# Editing a nanobody against pyrroline-5-carboxylate reductase

Target sequence: MSGTIGFIGVGEIAAAMIEGLASAEEPPESLVLSPRGRNNVTSLAQRFPGLVTVAADNQAVADAADTIIVAVLPEQVAEVLEPVAFRDAHVLISALAGVTIAEVRAAVGVDVPVIRAIPMPPVRNRAVATVVTPQHPTATAIFDVLGGTLPVADEAALSVFSSVTGAVSGYLKYLAVVCSWAESQGVPREDAERFLRDLFAGLSPAIKDTNTPMEQVVSDHETPGGLNEQLRTTFFEETGTASLQKALDELHARVTGS

Starting nanobody sequence: QVQLVESGGGLVQAGGSLRLSCAASGSTSDIYVMGWYRQAPGKERELVAAIGVRKGKAYYADSVKGRFTISRDNAKNTVYLQMNSLKPEDTAVYYCAALLKGERGRYWGQGTQVTVSS

In silico complex, binder last:
């Protein structure tokens, strides 16, 4: 890809995006970073000299690039965006949780395109599609390099996907609980972890097969009356499904501010 | 901390108009965006309009653009929503919202019912 991309806010997710872009087969011509997020900013500038430069302030980022990725914390919006004089040529990609397109536009005070995105840490390795709304060529060009672009119809749809991202650590905790149970049965913890890491990592091809519905992936890994069916049924049928859905409902209420 | 109080809701025939008001009190100097949201039964709360306090620029959801106007009275910390050419699909509880400097999330009013009959 070509051109300069500016970053206002260089926390962990912005750092992942910068690493993914800088390591790509055809990186952008320049990546211009705000100075905030000092540890990440210093590390990235040292790792990618000549590509990554650090601007004096947020206005200098906006002056250097037409494409601006905003990845500050939601409580920082007024502090970081209101002082910046944005130009009509700017396109903003917002990774702000819980701040709408209209609210970002209202804060910046210029009628420029604003795309909301939910980048996830695997963008560091260009290994995950990023949910965006609305669809826009500038966002597509960036996120296709980072592992793909998943445009969704509106911000309501984006909020659902934002809620879904909360499931990641729950899934990892599920594996940790199984390891703890195996350990309680006398298996060394390191052996249980080794086995489960290998077993579940080996499922990646089945999970990635978009021609197979997820419920079919589940049934394909069971035999009638078998151990997998029994555990799934016992855990999910009585309380597990309802408990997870309730947790997702609460998370969704948080994400939408309702 | 702010408190937001909506008024102006009611019953109106399709094609009619209503004007909603939202008065803010408390730490109002920290407000940087005010807006209106609505929630129809069984639906998610959705943004209708937002206005920036410092620059005064207004932004609208596509479904209301050209029919609704958000405005603000700087001296009274009050935001208004003028709703014209109302349709039955505009029926909802309308909520005032404010974003405050240095805080996450929104402050919400209690909501005011708008009902558009055919």
């Amino acid at each position: 890809m070509s051109g300069t991309i500016g970053f206002i806010g260089v926390g962990e997710i912005a750092a992942a995006m910068i690493e993914g872009l800088a390591s790509a087969e055809e990186p952008p011509e320049s990546l211009v970073l705000s100075p905030r997020g000092r540890n990440n900013v210093t590390s990235l500038a040292q790792r990618f000299p000549g590509l990554v430069t650090v601007a004096a302030d947020n206005q200098a980022v906006a002056d250097a690039a037409d494409t601006i990725i905003v990845a500050v914390l939601p409580e920082q919006v007024a502090e970081v965006l209101e002082p910046v004089a944005f130009r009509d040529a700017h396109v903003l990609i917002s990774a702000l949780a819980g701040v709408t397109i209209a609210e970002v536009r209202a804060a910046v005070g210029v009628d420029v395109p604003v795309i909301r995105a939910i980048p996830m840490p695997p963008v560091r390795n260009r290994a995950v599609a990023t949910v965006v709304t609305p669809q826009h060529p500038t966002a597509t060009a960036i996120f296709d390099v980072l592992g793909g672009t998943l445009p969704v119809a509106d911000e309501a749809a984006l909020s659902v996907f934002s809620s879904v991202t909360g499931a990641v650590s729950g899934y990892l905790k599920y594996l940790a609980v199984v390891c703890s149970w195996a350990e309680s049965q006398g298996v060394p913890r390191e052996d249980a972890e080794r086995f489960l890491r290998d077993l579940f990592a080996g499922l990646s091809p089945a999970i990635k097969d978009t021609n197979t519905p997820m419920e079919q992936v589940v049934s394909d890994h069971e035999t009638p009356g078998g151990l997998n069916e029994q555990l799934r049924t016992t855990f999910f049928e009585e309380t597990g499904t309802a408990s997870l859905q309730k947790a997702l409902d609460e998370l969704h209420a948080r994400v939408t501010g309702s | 901390q702010v408190q937001l109080v909506e008024s102006g809701g009611g019953l109106v025939q399709a094609g009619g108009s209503l004007r909603l008001s939202c008065a803010a009190s408390g730490s109002t100097s920290d407000i940087y965006v005010m807006g209106w949201y609505r929630q129809a039964p069984g639906k998610e709360r959705e943004l209708v309009a937002a206005i920036g306090v410092r620059k005064g620029k207004a932004y609208y959801a596509d479904s209301v653009k050209g029919r609704f106007t958000i405005s603000r009275d700087n001296a009274k910390n009050t935001v208004y929503l003028q709703m014209n050419s109302l349709k039955p699909e505009d029926t909802a509880v309308y909520y005032c919202a404010a974003l405050l400097k240095g805080e996450r999330g929104r402050y919400w009013g209690q909501g005011t019912q708008v009902t558009v009959s055919s």

The target is pyrroline-5-carboxylate reductase from Actinomycetes, an enzyme of proline biosynthesis. The site spans helical residues from Pro74 to Glu82 and from Ala102 to Val108, their neighbouring loops, and the C-terminal end. Both chains are numbered sequentially, without an antibody numbering scheme. All structures and binding outcomes here are computational predictions, not measurements.

Each round edits the parent, meaning the best design up to that point.

## Round 1: glycine 52 to lysine

Binder Gly52, in CDR2, only grazes target Ala106. The lysine variant is predicted to be far less able to bind the target. It has no reliably modelled pose, so its contacts are unknown, but a long side chain may simply not fit where glycine sits. The parent keeps Gly52.

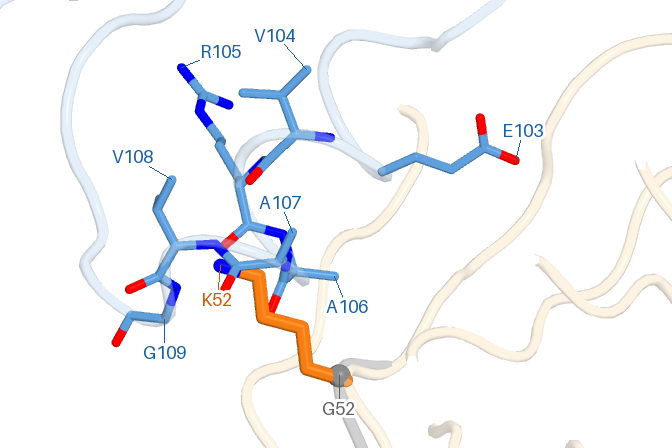
Glycine 52 (gray) to lysine (orange), with the variant superposed on the parent's pose and target residues Glu103 to Gly109 in blue. Throughout, dashed lines are the polar contacts of just the one model drawn; some don't hold up in repeat predictions, and the text doesn't count them.

## Round 2: tyrosine 32 to aspartate

Binder Tyr32, in CDR1, rests against target Val77, Ala78, Glu82 and Ala107. Once aspartate is in the sequence, predicted affinity is much lower, and the complex cannot be modelled with confidence. The edit probably strips an aromatic ring from a largely nonpolar patch while bringing negative charge near target Glu82. It is dropped.

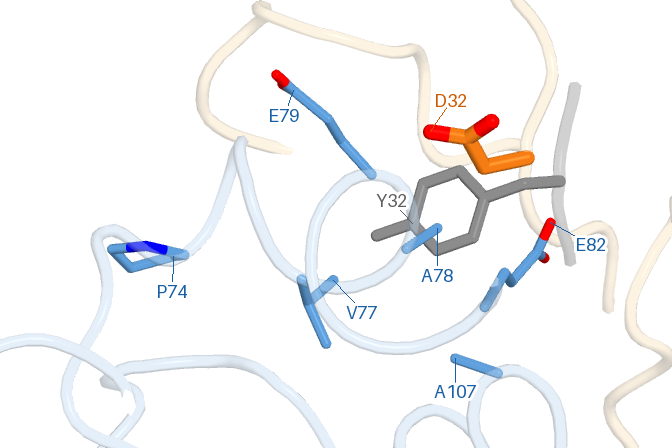
Tyrosine 32 to aspartate, with target Val77, Ala78, Glu82 and Ala107.

## Round 3: leucine 99 to arginine

Binder Leu99, in CDR3, lies against target Glu103. Arginine here is predicted to improve binding. It preserves that packing, forms a salt bridge with Glu103 and hydrogen-bonds to the backbone of target Gly98. Elsewhere, binder Lys55 gains a bond to the backbone of target Glu82, while binder Tyr32 and Val33 lose some packing. Giving the carboxylate a charged partner likely accounts for the gain, and this variant becomes the parent.

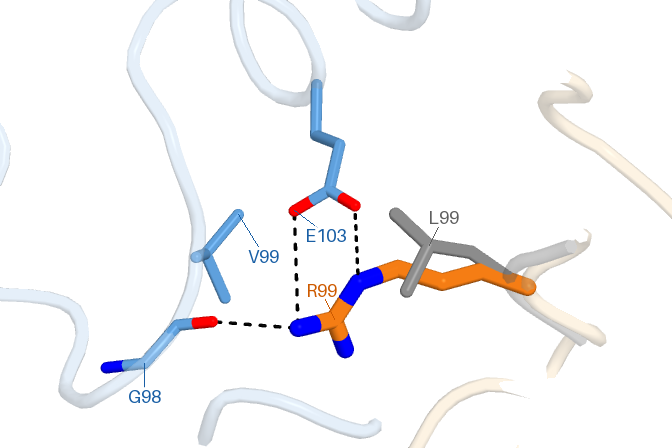
Leucine 99 to arginine, with target Gly98, Val99 and Glu103.

## Round 4: arginine 99 to lysine and glutamate 103 to proline

Both edits fall in CDR3, where binder Arg99 engages target Gly98 and Glu103, and the binder's own Glu103 just brushes target Glu75. For this variant, we expect binding to be far weaker than the parent's.

Lys99 keeps the salt bridge but not the bond to Gly98, and Pro103 remains marginal to the interface. Binder Tyr37 loses its hydrogen bond to target Glu103, and binder Leu47 and Arg104 lose some packing. Lysine may be unable to span arginine's partners, or proline may distort the loop; the effects cannot be separated. Neither edit is kept.

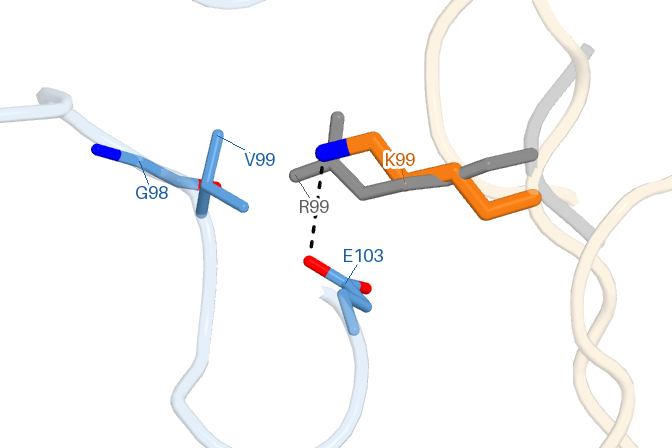
Arginine 99 to lysine, with target Gly98, Val99 and Glu103.

## Round 5: arginine 99 to asparagine

Binder Arg99, which links target Glu103 to the Gly98 backbone, is now edited alone. The asparagine variant is predicted to be less able to bind. Asn99 still touches Glu103 and hydrogen-bonds to it, but the salt bridge and the Gly98 bond are gone. This suggests that charge and reach both count here, and Arg99 stays.

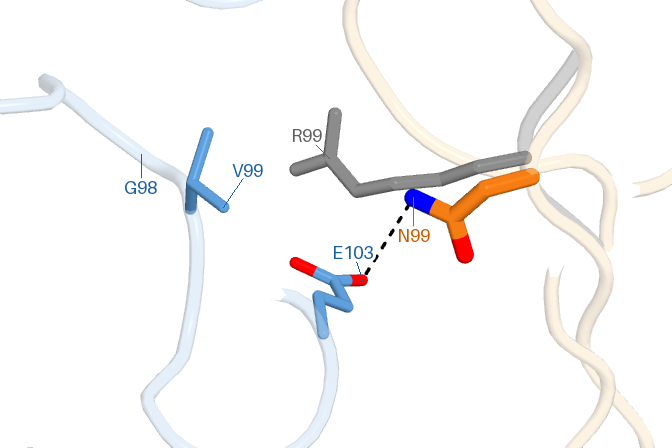
Arginine 99 to asparagine, with target Gly98, Val99 and Glu103.

## Round 6: lysine 55 to isoleucine

Binder Lys55, in CDR2, hydrogen-bonds to the backbone of target Glu82, Val84 and Val108 and touches Gly109. With isoleucine in place, computed affinity is about unchanged. Ile55 retains only the Gly109 contact, which binder Lys57 loses. However, binder Tyr32 and Arg54 gain contacts with target Ala107, and binder Lys101 forms a salt bridge with target Glu82. These gains may offset the losses. The parent retains lysine.

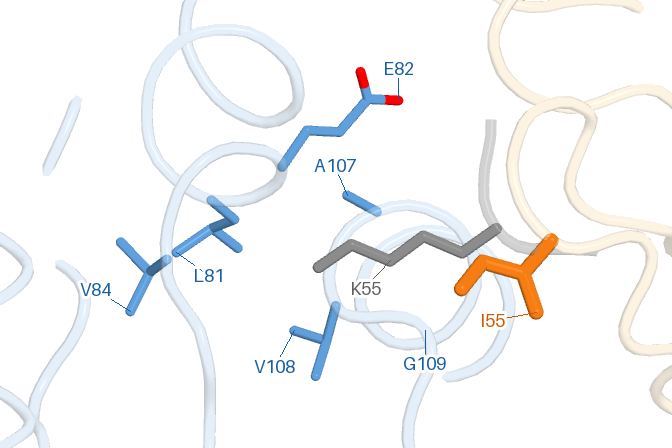
Lysine 55 to isoleucine, with target Glu82, Val84, Val108 and Gly109.

## Round 7: arginine 54 to leucine

Binder Arg54, in CDR2, leans on target Glu82 without forming a salt bridge. Leucine merits attention because it improves predicted binding. It touches the same glutamate, and binder Arg99 gains packing against target Val99. The contacts explain little, although a less flexible side chain may provide the same packing at a lower entropic cost. Leu54 is carried forward.

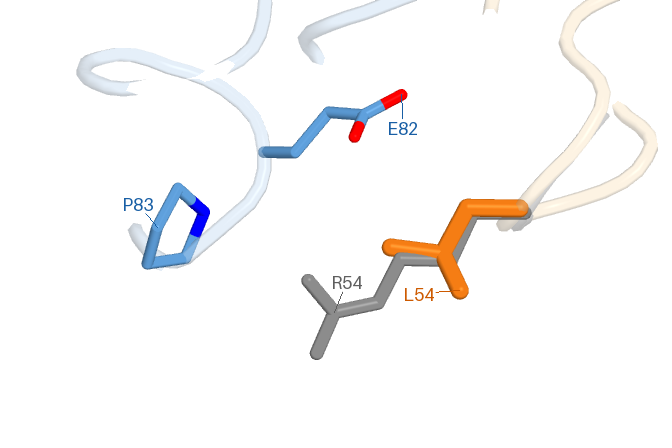
Arginine 54 to leucine, with target Glu82 and Pro83.

## Round 8: tyrosine 32 to tryptophan and tyrosine 59 to phenylalanine

In the parent, Tyr32 of CDR1 contacts target Val77 and Ala78, and Tyr59 of CDR2 contacts target Ala102 and Arg105. We expect the double variant to bind more strongly than the parent.

Both new rings keep those contacts. Trp32 also reaches target Glu103 and Ala107, and Phe59 adds target Ala106, while binder Arg99 loses its packing against target Val99. Broader aromatic coverage of the helices is a plausible reason, though neither edit can be credited alone. Both enter the parent.

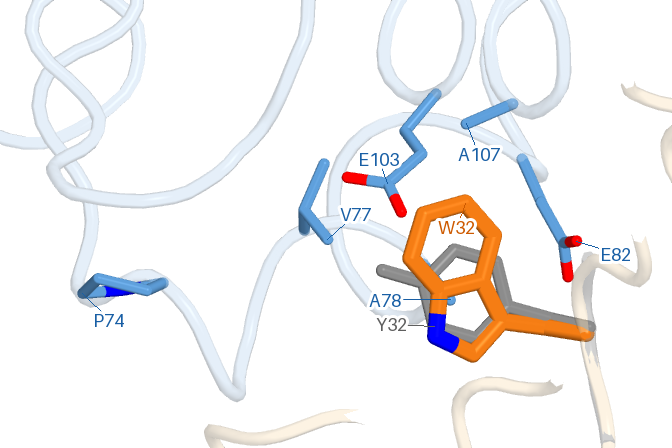
Tyrosine 32 to tryptophan, with target Val77, Ala78, Glu103 and Ala107.

## Round 9: arginine 106 to methionine

Binder Arg106, in CDR3, forms a salt bridge with target Glu103 and a hydrogen bond to the target Gly98 backbone. The methionine variant is modelled as much less able to bind. Met106 makes neither interaction and scarcely reaches Glu103. Binder Arg99 has the same partners, but apparently cannot cover the loss. The edit is discarded.

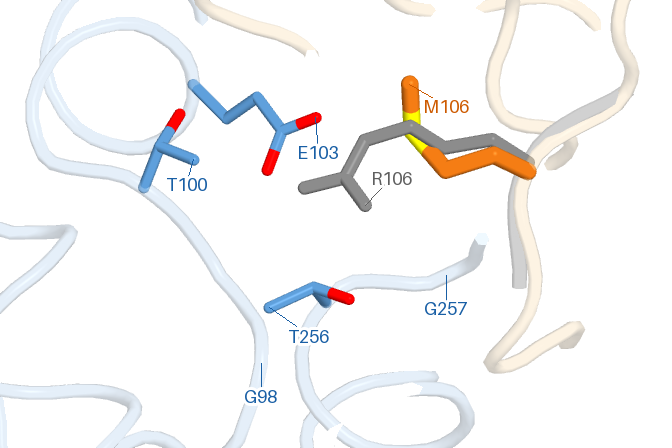
Arginine 106 to methionine, with target Gly98, Thr100 and Glu103.

## Round 10: isoleucine 51 to glutamate

Binder Ile51, in CDR2, makes only glancing contact with target Ala106. Once glutamate is in the sequence, predicted affinity is essentially the same. Glu51 is equally peripheral, which probably explains why its charge is tolerated. Ile51 remains in the parent.

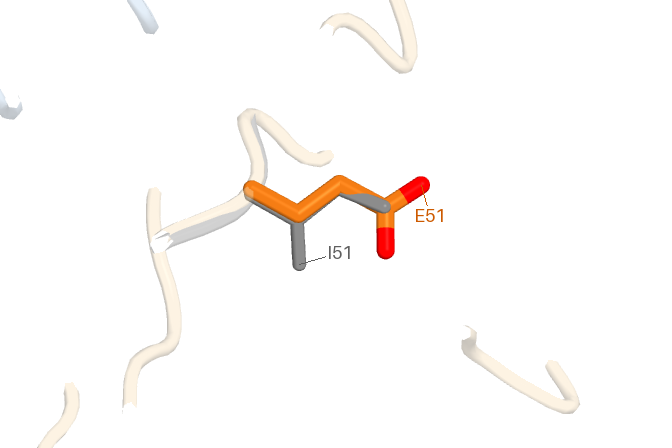
Isoleucine 51 to glutamate, with no target residue near enough to be drawn.

## Round 11: lysine 55 to valine

In the current parent, Lys55 hydrogen-bonds to the backbone of target Glu82, Val84, Ala107 and Val108, and lies against Glu82 and Gly109. Valine is predicted to impair binding severely. Val55 contacts only Glu82, through packing and a hydrogen bond from its own backbone.

Losing the lysine's bonds probably contributes, but isoleucine also lacks them and is tolerated in round 6. The difference may lie in that variant's compensating contacts, which are absent here, or in the changed parent. Lys55 is retained.

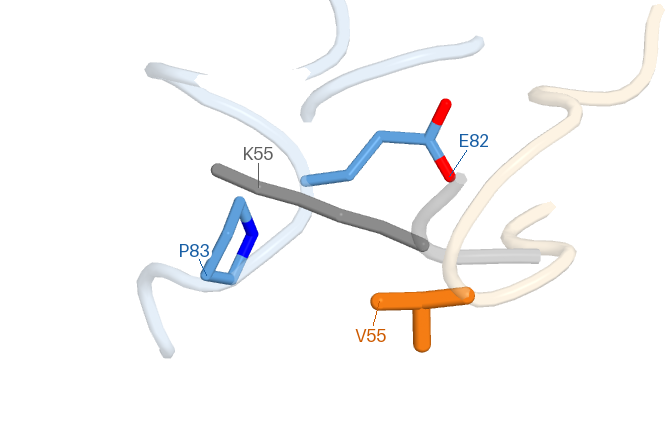
Lysine 55 to valine, with the parent superposed on the variant's pose beside target Glu82 and Pro83.

## Round 12: glycine 102 to alanine and arginine 106 to leucine

In CDR3, binder Gly102 shares a backbone-to-backbone hydrogen bond with target Glu75, and binder Arg106 holds target Gly98 and Glu103. For this pair, we expect much weaker binding than the parent's.

The alanine preserves the backbone bond, whereas the leucine hardly meets Glu103 and loses Gly98. Packing by binder Arg104 shifts from target Pro74 to Glu75. Round 9 suggests that losing Arg106 is enough to explain the drop, leaving the alanine's effect unknown. Neither edit goes forward.

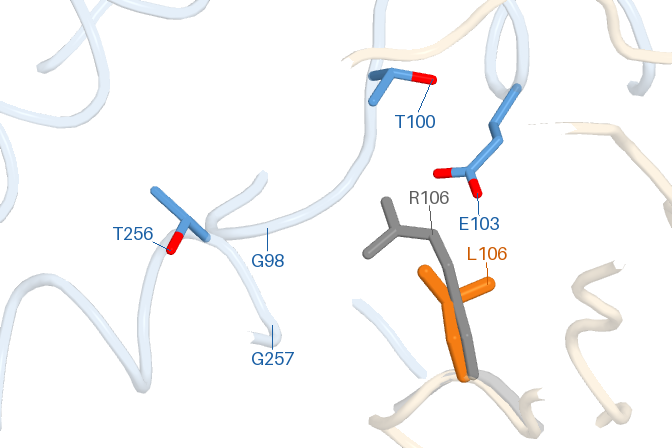
Arginine 106 to leucine, with target Gly98, Thr100 and Glu103.

## Round 13: leucine 54 to phenylalanine

Binder Leu54 sits against target Glu82. The phenylalanine variant is predicted to be about as able to bind as the parent. Its ring meets the same residue and finds no new partner, so the extra bulk seems to add nothing. Leucine stays.

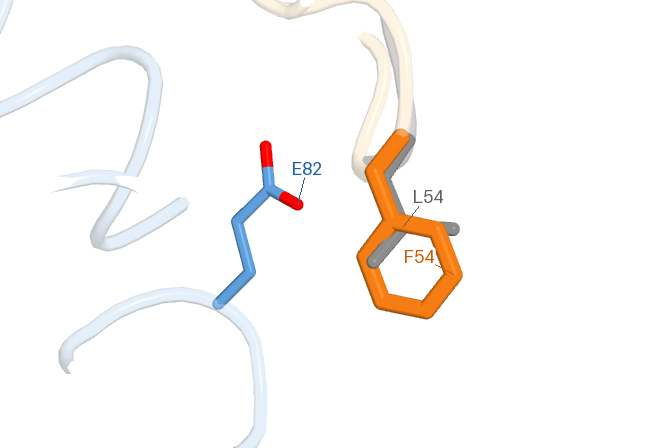
Leucine 54 to phenylalanine, with target Glu82.

## Round 14: arginine 104 to histidine

Binder Arg104, in CDR3, touches target Pro74 and forms a salt bridge with target Glu75. With histidine there, expected affinity is roughly unchanged. His104 keeps the Pro74 contact but loses the salt bridge, which may contribute little, as is common for ion pairs exposed to solvent. The edit is not adopted.

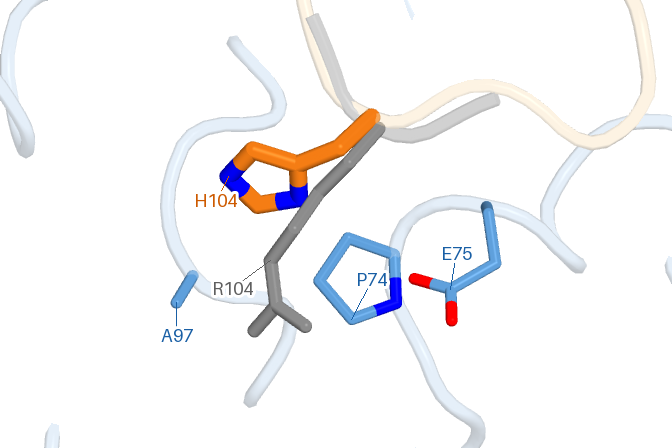
Arginine 104 to histidine, with target Pro74, Glu75 and Ala97.

## Round 15: lysine 57 to histidine

Binder Lys57, in CDR2, lies along target Gly109 and Asp111. Histidine does not appreciably move predicted binding. It keeps those contacts and adds target Arg105 and Val110, so wider packing around this loop appears to bring no net benefit. The parent is unchanged.

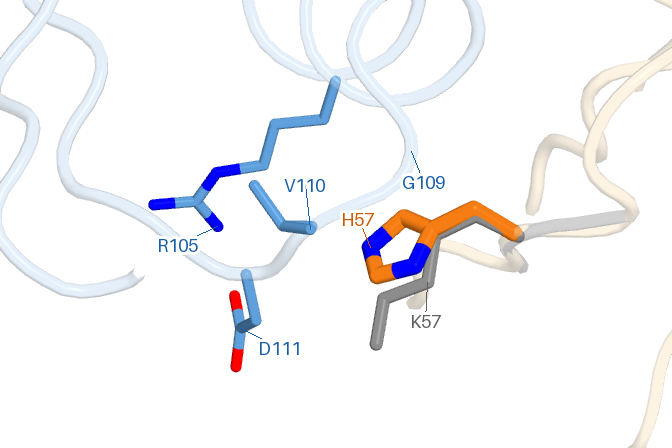
Lysine 57 to histidine, with target Arg105, Gly109, Val110 and Asp111.

## The final design and the target's preferences

The best design is the round 8 variant, which is predicted to bind far better than the starting nanobody and has a confidently modelled interface. It combines tyrosine 32 to tryptophan, arginine 54 to leucine, tyrosine 59 to phenylalanine and leucine 99 to arginine.

Final sequence: QVQLVESGGGLVQAGGSLRLSCAASGSTSDIWVMGWYRQAPGKERELVAAIGVLKGKAFYADSVKGRFTISRDNAKNTVYLQMNSLKPEDTAVYYCAARLKGERGRYWGQGTQVTVSS

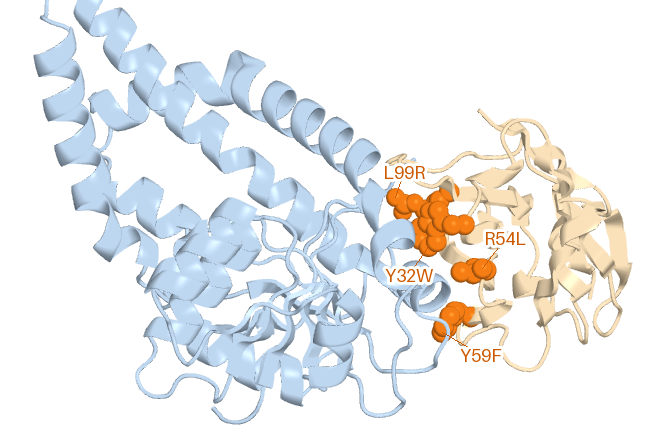
The whole final complex, with the target pale blue, the binder pale orange and the side chains that differ from the start as orange spheres.

The predictions favor arginine at binder positions 99 and 106, where each pairs with target Glu103 and reaches the Gly98 backbone. They favor aromatic side chains over the target's alanine-rich helices, with tryptophan at binder position 32 and phenylalanine at 59 supported as a pair. In CDR2, position 54 suits leucine or phenylalanine, and lysine, which bonds to the target backbone, is the safest choice at 55. Binder positions 51, 57 and 104 tolerate the replacements tried, without gain.

The predictions argue against lysine at binder position 52, aspartate at 32, valine at 55, and uncharged replacements for the arginines at 99 and 106. They also disfavor combining lysine at 99 with proline at 103.